# Fitting a minibinder to the acidic face of a colicin D immunity domain

This site asks a binder to cover exposed hydrophobic side chains while accommodating the aspartates and glutamates around them. Nonpolar groups benefit from leaving water, but carboxylates are costly to bury without a polar partner. The target is a colicin D immunity protein domain-containing protein from Sporomusaceae, and the sequence here may be just one domain of it.

Target sequence: MTAAAEKLKAICLDFLNQKIDLFDYLEAFAETYAEVEDALNDEEYEVFDQISEDNGMAIFADAEYDADFALSEEELREQVAQHLAALG

Starting binder, 91 residues: MTPEEKFNILSAEFEEAVANLKNAKDLDSKYENIKAAYVDGAKMLLTVLKDDRSEVSQEDINDLADVFAEIMEIHKIEKKKYRAKKAKEAQ

Co-folded model of the target and the binder:
């Protein structure tokens, strides 16, 4: 696993383990993903790109924005855990 | 800064980012601009939701979210082009 993927996985694990709250997680992930995305291999990119999309859906849910595909914080945790497991 | 001032700044930044995307001369510059707009937009919307929610109407939040949704869609499209270009260059 690349160093870029290790950074992103660590942020995700901190969120899953409740070491950081939703807002700090969403901000840290967006900043870090933008910084390291070019260093990800294709398999890692597909996993973290999907997590990035799920994070956006959680922002919309928190904003109470009427979107077709919003995710609650609990649903986001489930999706993030599922995607990380696929990274293997 | 008041929630209304944050909203106006965010709206202006999103409009400028969209305009800059249309004027970008190459794919690398275009993608860097949209990526910055995405990160900045996410951070500003999250700040409003975290700190200012009780002082901002749901209509104002919906307006910010509309603009952020547009930025997300543009980012998704341009990222695919950028990644395809990088994959081809790596052959």
């Amino acid at each position: 696993m690349t160093a870029a993927a290790e950074k992103l996985k660590a942020i995700c694990l901190d969120f899953l383990n409740q070491k950081i709250d939703l807002f700090d997680y969403l901000e840290a992930f967006a900043e870090t993903y933008a910084e390291v995305e070019d260093a990800l291999n294709d398999e890692e990119y597909e996993v973290f790109d999907q997590i990035s999309e799920d994070n956006g859906m959680a922002i919309f849910a928190d904003a109470e924005y009427d979107a077709d595909f919003a995710l609650s914080e609990e649903e986001l945790r489930e999706q993030v855990a599922q995607h990380l497991a696929a990274l293997g | 800064m008041t929630p209304e001032e944050k909203f106006n700044i965010l709206s202006a930044e999103f409009e400028e980012a969209v305009a800059n995307l249309k004027n970008a001369k190459d794919l690398d510059s275009k993608y860097e601009n949209i990526k910055a707009a995405y990160v900045d937009g996410a951070k500003m919307l999250l700040t409003v939701l975290k700190d200012d929610r009780s002082e901002v109407s749901q209509e104002d939040i919906n307006d910010l979210a509309d603009v952020f949704a547009e930025i997300m869609e543009i980012h998704k499209i341009e990222k695919k082009k950028y990644r395809a270009k990088k994959a081809k260059e790596a052959q």

All structures and binding outcomes here are computed predictions, with nothing measured.

The starting binder docks through helices 2 and 3. Its Leu45, Leu46 and Phe68 cover a patch that includes target Leu26, Ile59 and Phe60, while its lysines and arginines reach the surrounding acids. A script chooses the edits and applies them to the parent sequence, meaning the best design so far.

## Around the target's Phe60

The first mutant combines p.Leu49Tyr, p.Ala65Leu, p.Phe68Val and p.Arg83Met, and it scores far below the parent sequence. In the parent, binder Leu49 rests on target Ala63, Ala65 on target Phe60 and Tyr65, and Phe68 on target Ile59 and Phe60. Binder Arg83 pairs with target Asp42 and lies against Tyr45. The mutant cannot be placed reliably, so its contacts are unknown. Crowding at 49 and 65, a cavity at 68 and the missing charge at 83 are all plausible causes.

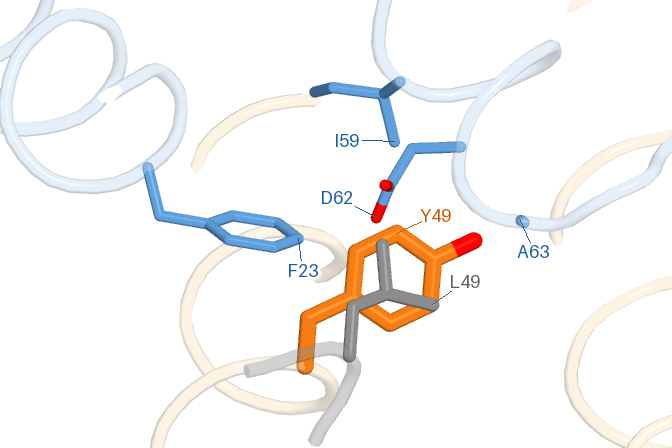
The p.Leu49Tyr edit, with the old side chain in gray, the new one in orange, and target Phe23, Ile59, Asp62 and Ala63 in blue. Here and below, any dashes link polar atoms that lie close in one sampled model; the text follows the consensus of the predictions, so the two can differ.

The helix 3 edit p.Met72Arg is strongly favored by the calculation. Methionine lies against target Gly56 and Phe60. Arginine still touches Phe60, and adds a salt bridge to target Glu53 and a hydrogen bond to its backbone. Binder Lys76 also pairs with Glu53, while binder Ala69 gains target Tyr65 and Ala65 loses target Phe60. The likely lesson is that a long side chain with a polar tip suits this boundary between ring and acid. This mutant becomes the parent sequence.

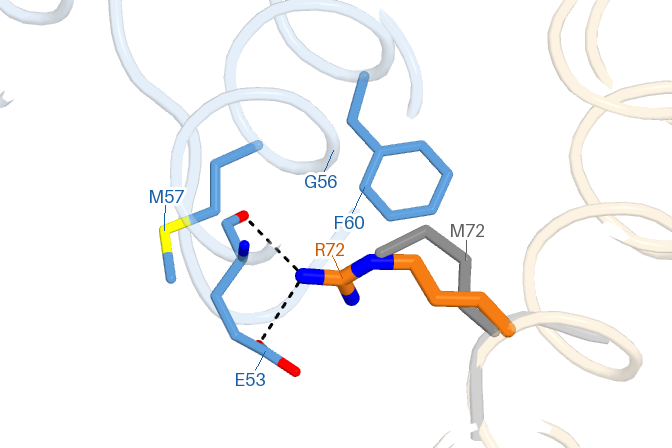
The p.Met72Arg edit beside target Glu53, Gly56, Met57 and Phe60.

## The acidic rim and the positions behind it

Together, p.Thr2Ser, p.Ala17Ser and p.Gly41Val are predicted to be helpful. None of these positions holds a consistent target contact, before or after. Elsewhere, binder Lys6 gains a salt bridge to target Glu27 and binder Tyr31 a hydrogen bond to target Asp38, while losses include the pairing of binder Lys35 with target Glu37. Replacing glycine might stiffen helix 2, but no single edit can be credited. All three are carried forward.

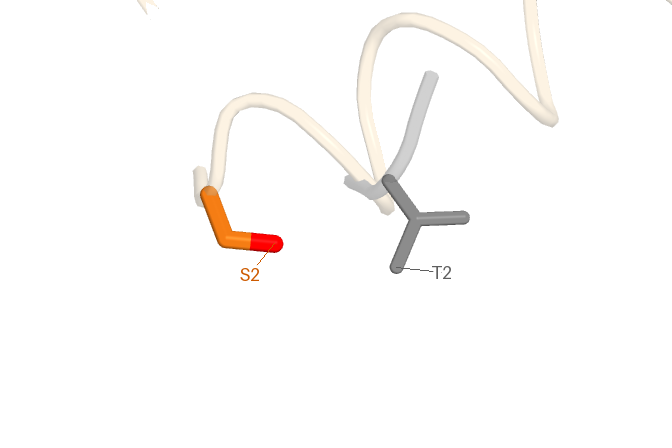
The p.Thr2Ser edit, with the old binder overlaid on the new pose and no target residue near enough to draw.

With p.Glu73Phe, the design scores level with the parent sequence, which stays in place. Neither side chain engages the target, so the ring apparently finds nothing to cover, despite being next to binder Arg72.

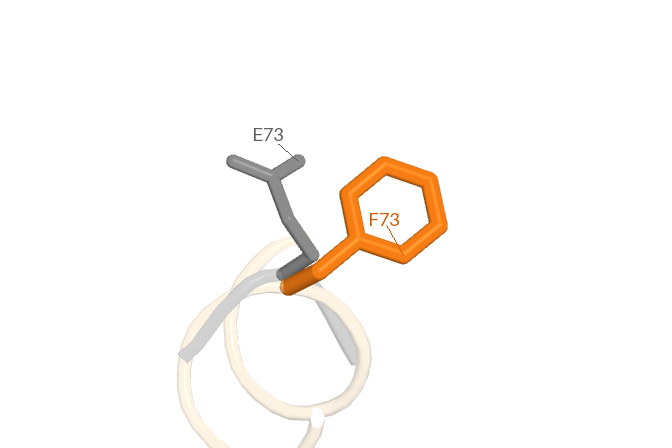
The p.Glu73Phe edit, with no target residue within drawing range.

Near the end of helix 3, p.Tyr82Glu is predicted to be harmless but is not kept. Tyrosine leans on target Asp38, whereas glutamate has no lasting partner. Binder Lys86 picks up a salt bridge to that aspartate, which may offset the loss.

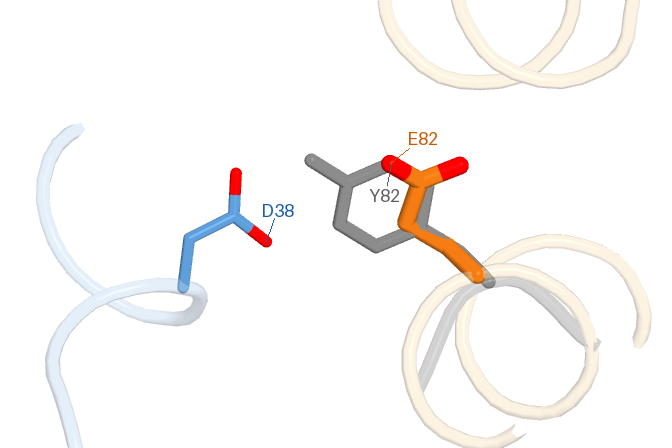
The p.Tyr82Glu edit near target Asp38.

A mutant carrying p.Lys6Arg, p.Ser54Asp and p.Arg72Gln comes out about even, leaving the parent sequence unchanged. Binder position 6 keeps its salt bridge to target Glu27, and 54 stays off the interface. Gln72 gives up the links to target Glu53 and only grazes Ser52, Gly56 and Phe60. That cautions against attributing arginine's earlier gain entirely to its salt bridge. Polarity may be enough at 72, or the accompanying edits may compensate.

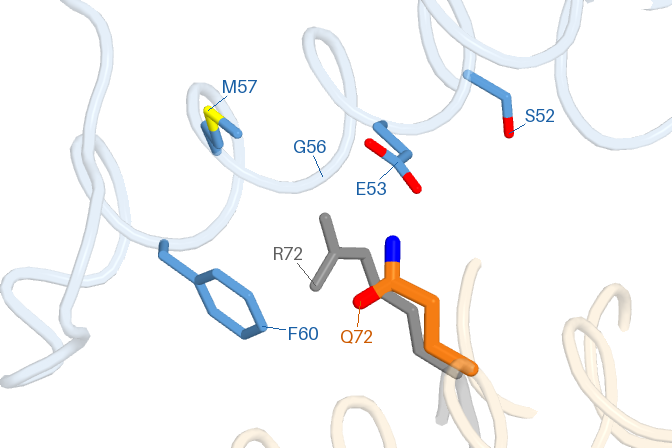
The p.Arg72Gln edit among target Ser52, Glu53, Gly56, Met57 and Phe60.

The calculation is indifferent to p.Glu70Asp, and it is not adopted. This shortens a helix 3 side chain while preserving its charge, and neither version makes a stable contact with the target.

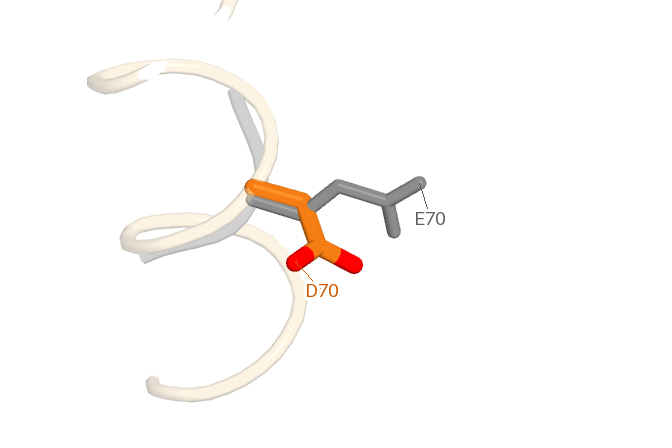
The p.Glu70Asp edit, with no target residue close enough to show.

Combining p.Lys6Arg, p.Glu59Lys and p.Asn62Asp makes no appreciable difference to the prediction. Binder Arg6 again substitutes for lysine opposite target Glu27, and the charge reversal at 59 happens out of contact. Binder Asn62 lies against target Tyr65, while aspartate only brushes it and Glu64, suggesting that this packing contributes little. None of the edits is retained.

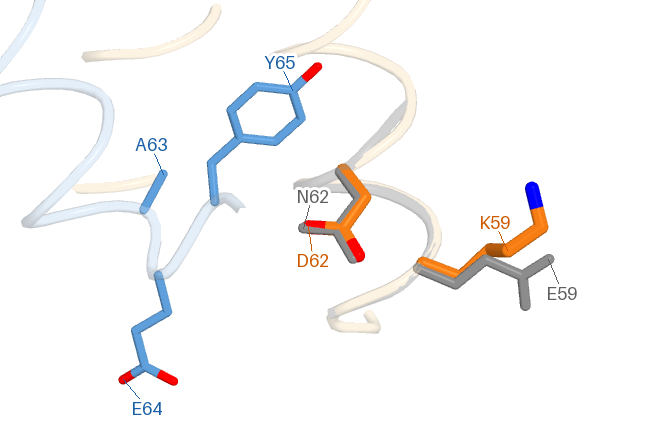
The p.Asn62Asp and p.Glu59Lys edits with target Ala63, Glu64 and Tyr65.

On helix 2, p.Glu32Lys is predicted to be neutral. The glutamate sits near target Asp38, so reversing its charge removes a potential repulsion. However, lysine finds no regular partner, and binder Arg83 loses a hydrogen bond to the backbone of target Leu40. Water may already screen the two acids well. The parent sequence keeps Glu32.

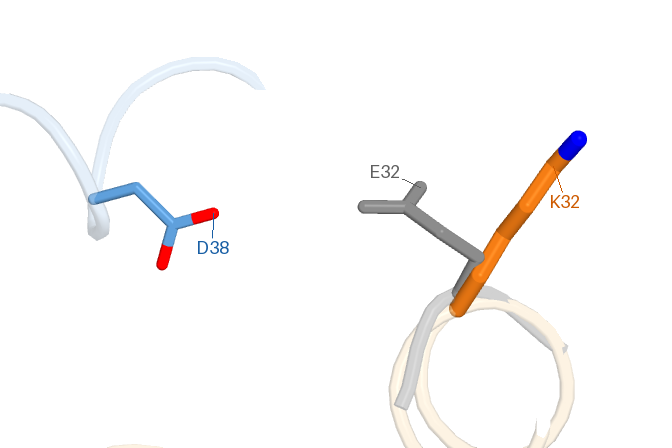
The p.Glu32Lys edit near target Asp38.

The p.Tyr82Arg mutant scores about the same as the parent sequence and is set aside. Arginine replaces packing against target Asp38 with a salt bridge, and binder Lys86 joins in. Meanwhile, binder Tyr31 lets go of that aspartate and Lys35 switches from it to target Glu37. The rim seems to exchange partners without a net benefit.

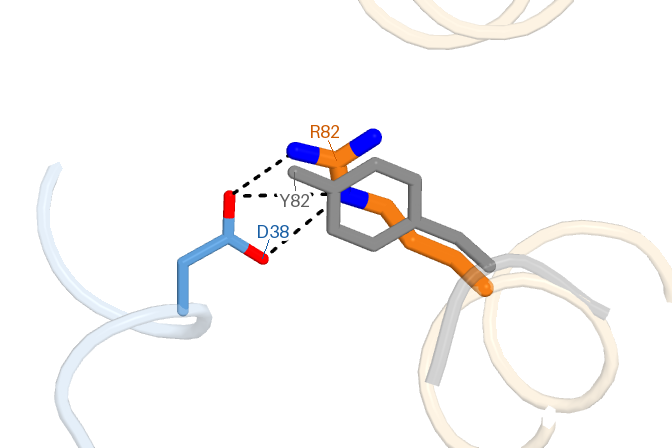
The p.Tyr82Arg edit beside target Asp38.

The set p.Asn20Arg, p.Leu21Phe, p.Ser54Glu and p.Glu73Phe scores above the parent sequence. No edited position contacts the target consistently in either form. Binder Lys35 moves from target Asp38 to Glu37, and binder Tyr82 hydrogen-bonds to Asp38 as Tyr31 releases it. Much of that shift also occurs in the preceding, neutral mutant, so the contacts do not explain the gain. An effect on the binder's own fold is possible. All four edits enter the parent sequence, including p.Glu73Phe, which is neutral alone.

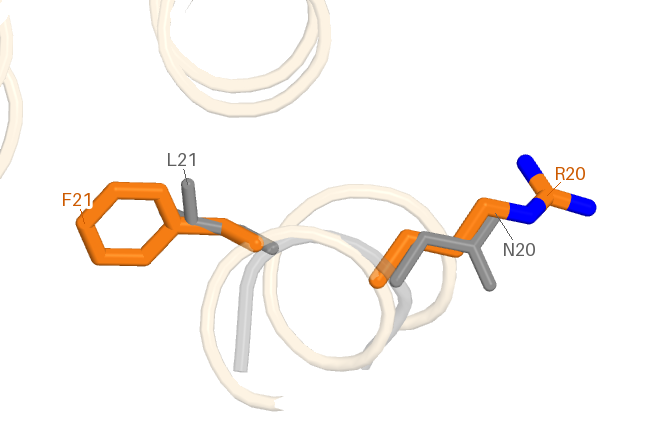
The p.Asn20Arg and p.Leu21Phe edits, with no target residue near enough to appear.

## The contact faces of helices 2 and 3

A mutant with p.Glu32Pro, p.Lys35Tyr and p.Arg72Trp is strongly disfavored by the calculation and is dropped. Binder Tyr35 rests on target Tyr33 and Ala34, but lacks lysine's salt bridge to Glu37 and hydrogen bond to the Ala34 backbone. Binder Trp72 spreads over target Glu53, Gly56, Met57, Phe60 and Phe69 without arginine's polar bonds. Binder Pro32 has no steady partner and may distort helix 2, since proline cannot donate a backbone hydrogen bond. Any of these could contribute, and the broader aromatic packing does not rescue the combination.

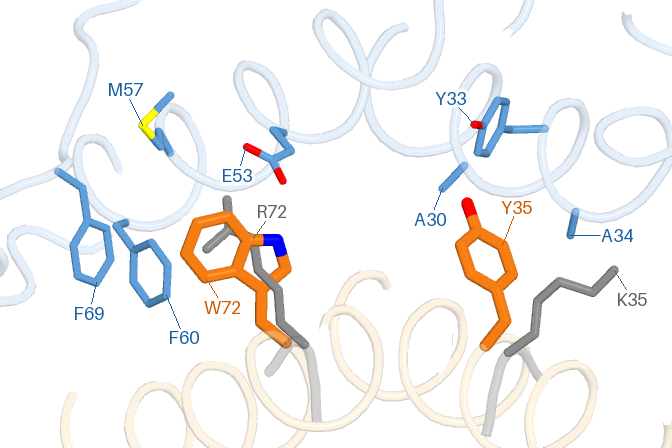
The p.Arg72Trp and p.Lys35Tyr edits with target residues including Tyr33, Ala34, Glu53 and Phe60.

By itself, p.Lys79Tyr is predicted to be harmful. Lysine lies along target Tyr45 and pairs with Asp49. Tyrosine keeps the Tyr45 contact and reaches target Glu37, hydrogen-bonding to its backbone, but cannot form the salt bridge. Although binder Lys76 takes up target Asp49, binder Lys35 loses its pairing with Glu37 and Arg72 lifts off target Gly56 and Phe60. The cost probably reflects both the lost charge and these wider shifts, and Lys79 stays.

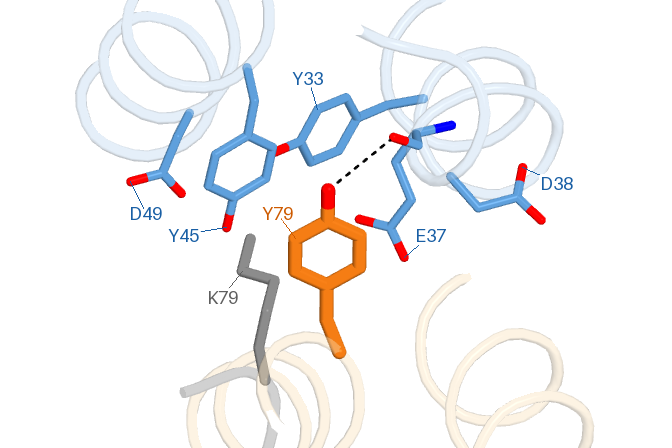
The p.Lys79Tyr edit among target Tyr33, Glu37, Asp38, Tyr45 and Asp49.

Making p.Val39Phe, p.Lys50Arg, p.Phe68Met and p.Lys76Tyr at once puts the design far below the parent sequence. Binder position 39 moves from target Glu31 to Tyr33 and Ala34, and binder Tyr76 loses lysine's hold on target Glu53. The other edits look milder: Arg50 keeps target Phe23 and Asp24 and adds Glu27, while Met68 keeps target Ile59 and Phe60 and adds Gly56. Binder Tyr31 also leaves target Glu37 for Tyr45, so the bulk at 39 may be displacing helix 2. The causes cannot be separated, and all four edits are discarded.

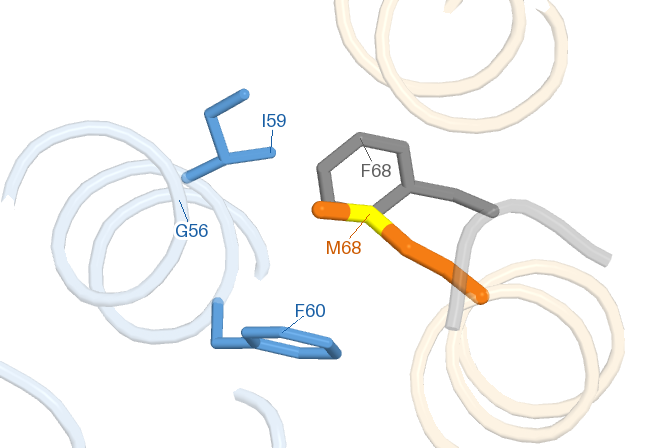
The p.Phe68Met edit against target Gly56, Ile59 and Phe60.

The combination p.Glu32His, p.Val39Ile, p.Leu45Thr and p.Leu46Gly is predicted to be very harmful and is not kept. Binder Leu46 covers target Leu26, Glu27 and Ile59, whereas glycine only skims Phe23. Binder Thr45 touches target Ile59 and now Phe60, bringing a hydroxyl to a nonpolar patch. Ile39 shifts from target Glu31 to Ala30 and Ala34, His32 has no settled contact, and binder Arg53 loses its salt bridge to target Asp62. Hollowing out the hydrophobic center with two poorer helix formers is a reasonable explanation, though neither edit is tested alone.

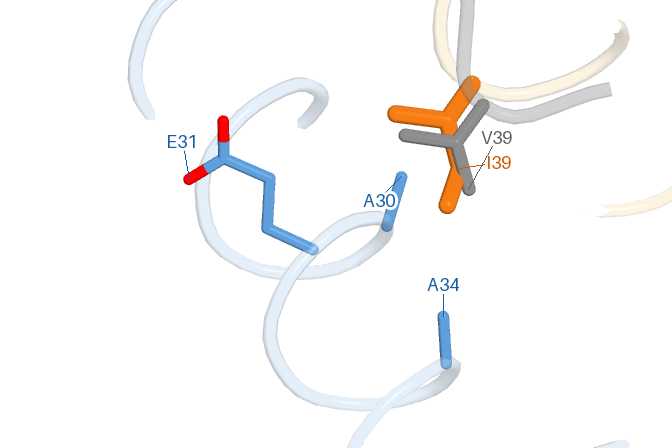
The p.Val39Ile edit beside target Ala30, Glu31 and Ala34.

The calculation disfavors the mutant with p.Tyr31Gln, p.Glu32Asp, p.Lys35Arg and p.Leu49Val, so the parent sequence stands. Binder Gln31 loses tyrosine's hydrogen bond and packing with target Glu37, and Asp32 is out of contact. Arg35 pairs with target Glu37 and Asp38 but drops the hydrogen bond to the Ala34 backbone. Val49 retains target Asp62 and Ala63 and adds Phe23, yet nearby binder Arg53 loses its bonds to Asp62. The new contacts apparently fail to repay these losses.

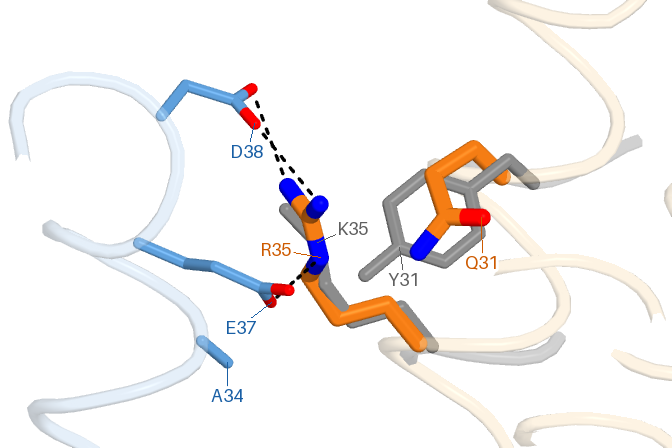
The p.Lys35Arg and p.Tyr31Gln edits with target Ala34, Glu37 and Asp38.

On helix 3, p.Asp66Phe is predicted to be harmless, with no gain to carry forward. Aspartate both touches and hydrogen-bonds to Tyr65 in a target loop, while phenylalanine keeps only the packing. Contact between the rings may roughly replace the hydrogen bond.

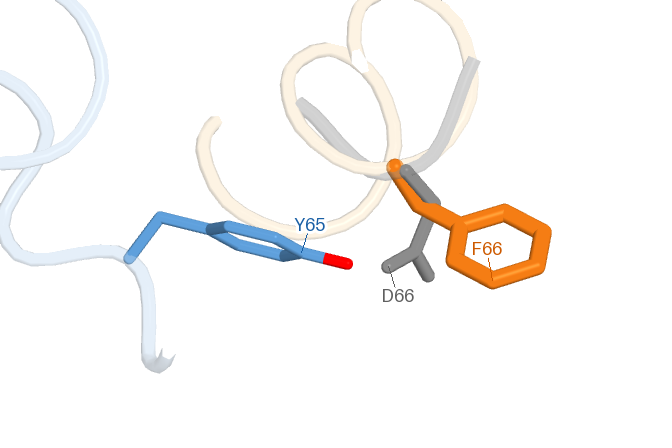
The p.Asp66Phe edit next to target Tyr65.

## The interface as a whole

The best design scores far above the start. It carries p.Thr2Ser, p.Ala17Ser, p.Asn20Arg, p.Leu21Phe, p.Gly41Val, p.Ser54Glu, p.Met72Arg and p.Glu73Phe, of which only the edit at 72 lies in steady contact with the target.

Final binder: MSPEEKFNILSAEFEESVARFKNAKDLDSKYENIKAAYVDVAKMLLTVLKDDREEVSQEDINDLADVFAEIRFIHKIEKKKYRAKKAKEAQ

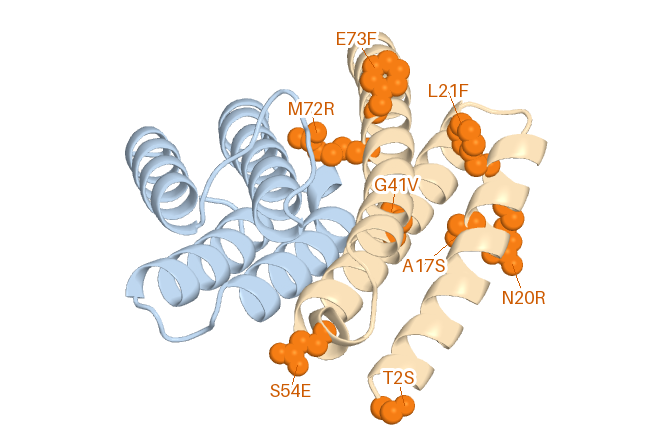
The final complex, with the target in pale blue, the binder in pale orange and side chains that differ from the start as orange spheres.

The predictions favor a hydrophobic center bordered by long polar, mostly basic side chains. In the confidently modelled final interface, binder Leu45, Leu46 and Phe68 cover target Leu26, Ile59 and Phe60. Binder Leu49 and Val39 pack to either side, and small alanines at 65 and 69 fit against target rings.

At the border, the clearest single-edit evidence supports arginine over methionine at 72, between target Phe60 and Glu53, and lysine over tyrosine at 79, between target Tyr45 and Asp49. Glutamine at 72 is also tolerated in one combination. Grouped edits give weaker support for keeping binder Tyr31 and Lys35 on target Glu37, Arg53 on target Asp62, and Lys76 on target Glu53.

Binder positions 66, 70, 73 and 82 tolerate the substitutions tried, and extra positive charge at 32 or 82 brings no predicted benefit. The calculation disfavors designs that shrink the central hydrophobic residues, put proline or glycine into helix 2, or replace the basic side chains facing the target's acids with aromatic rings.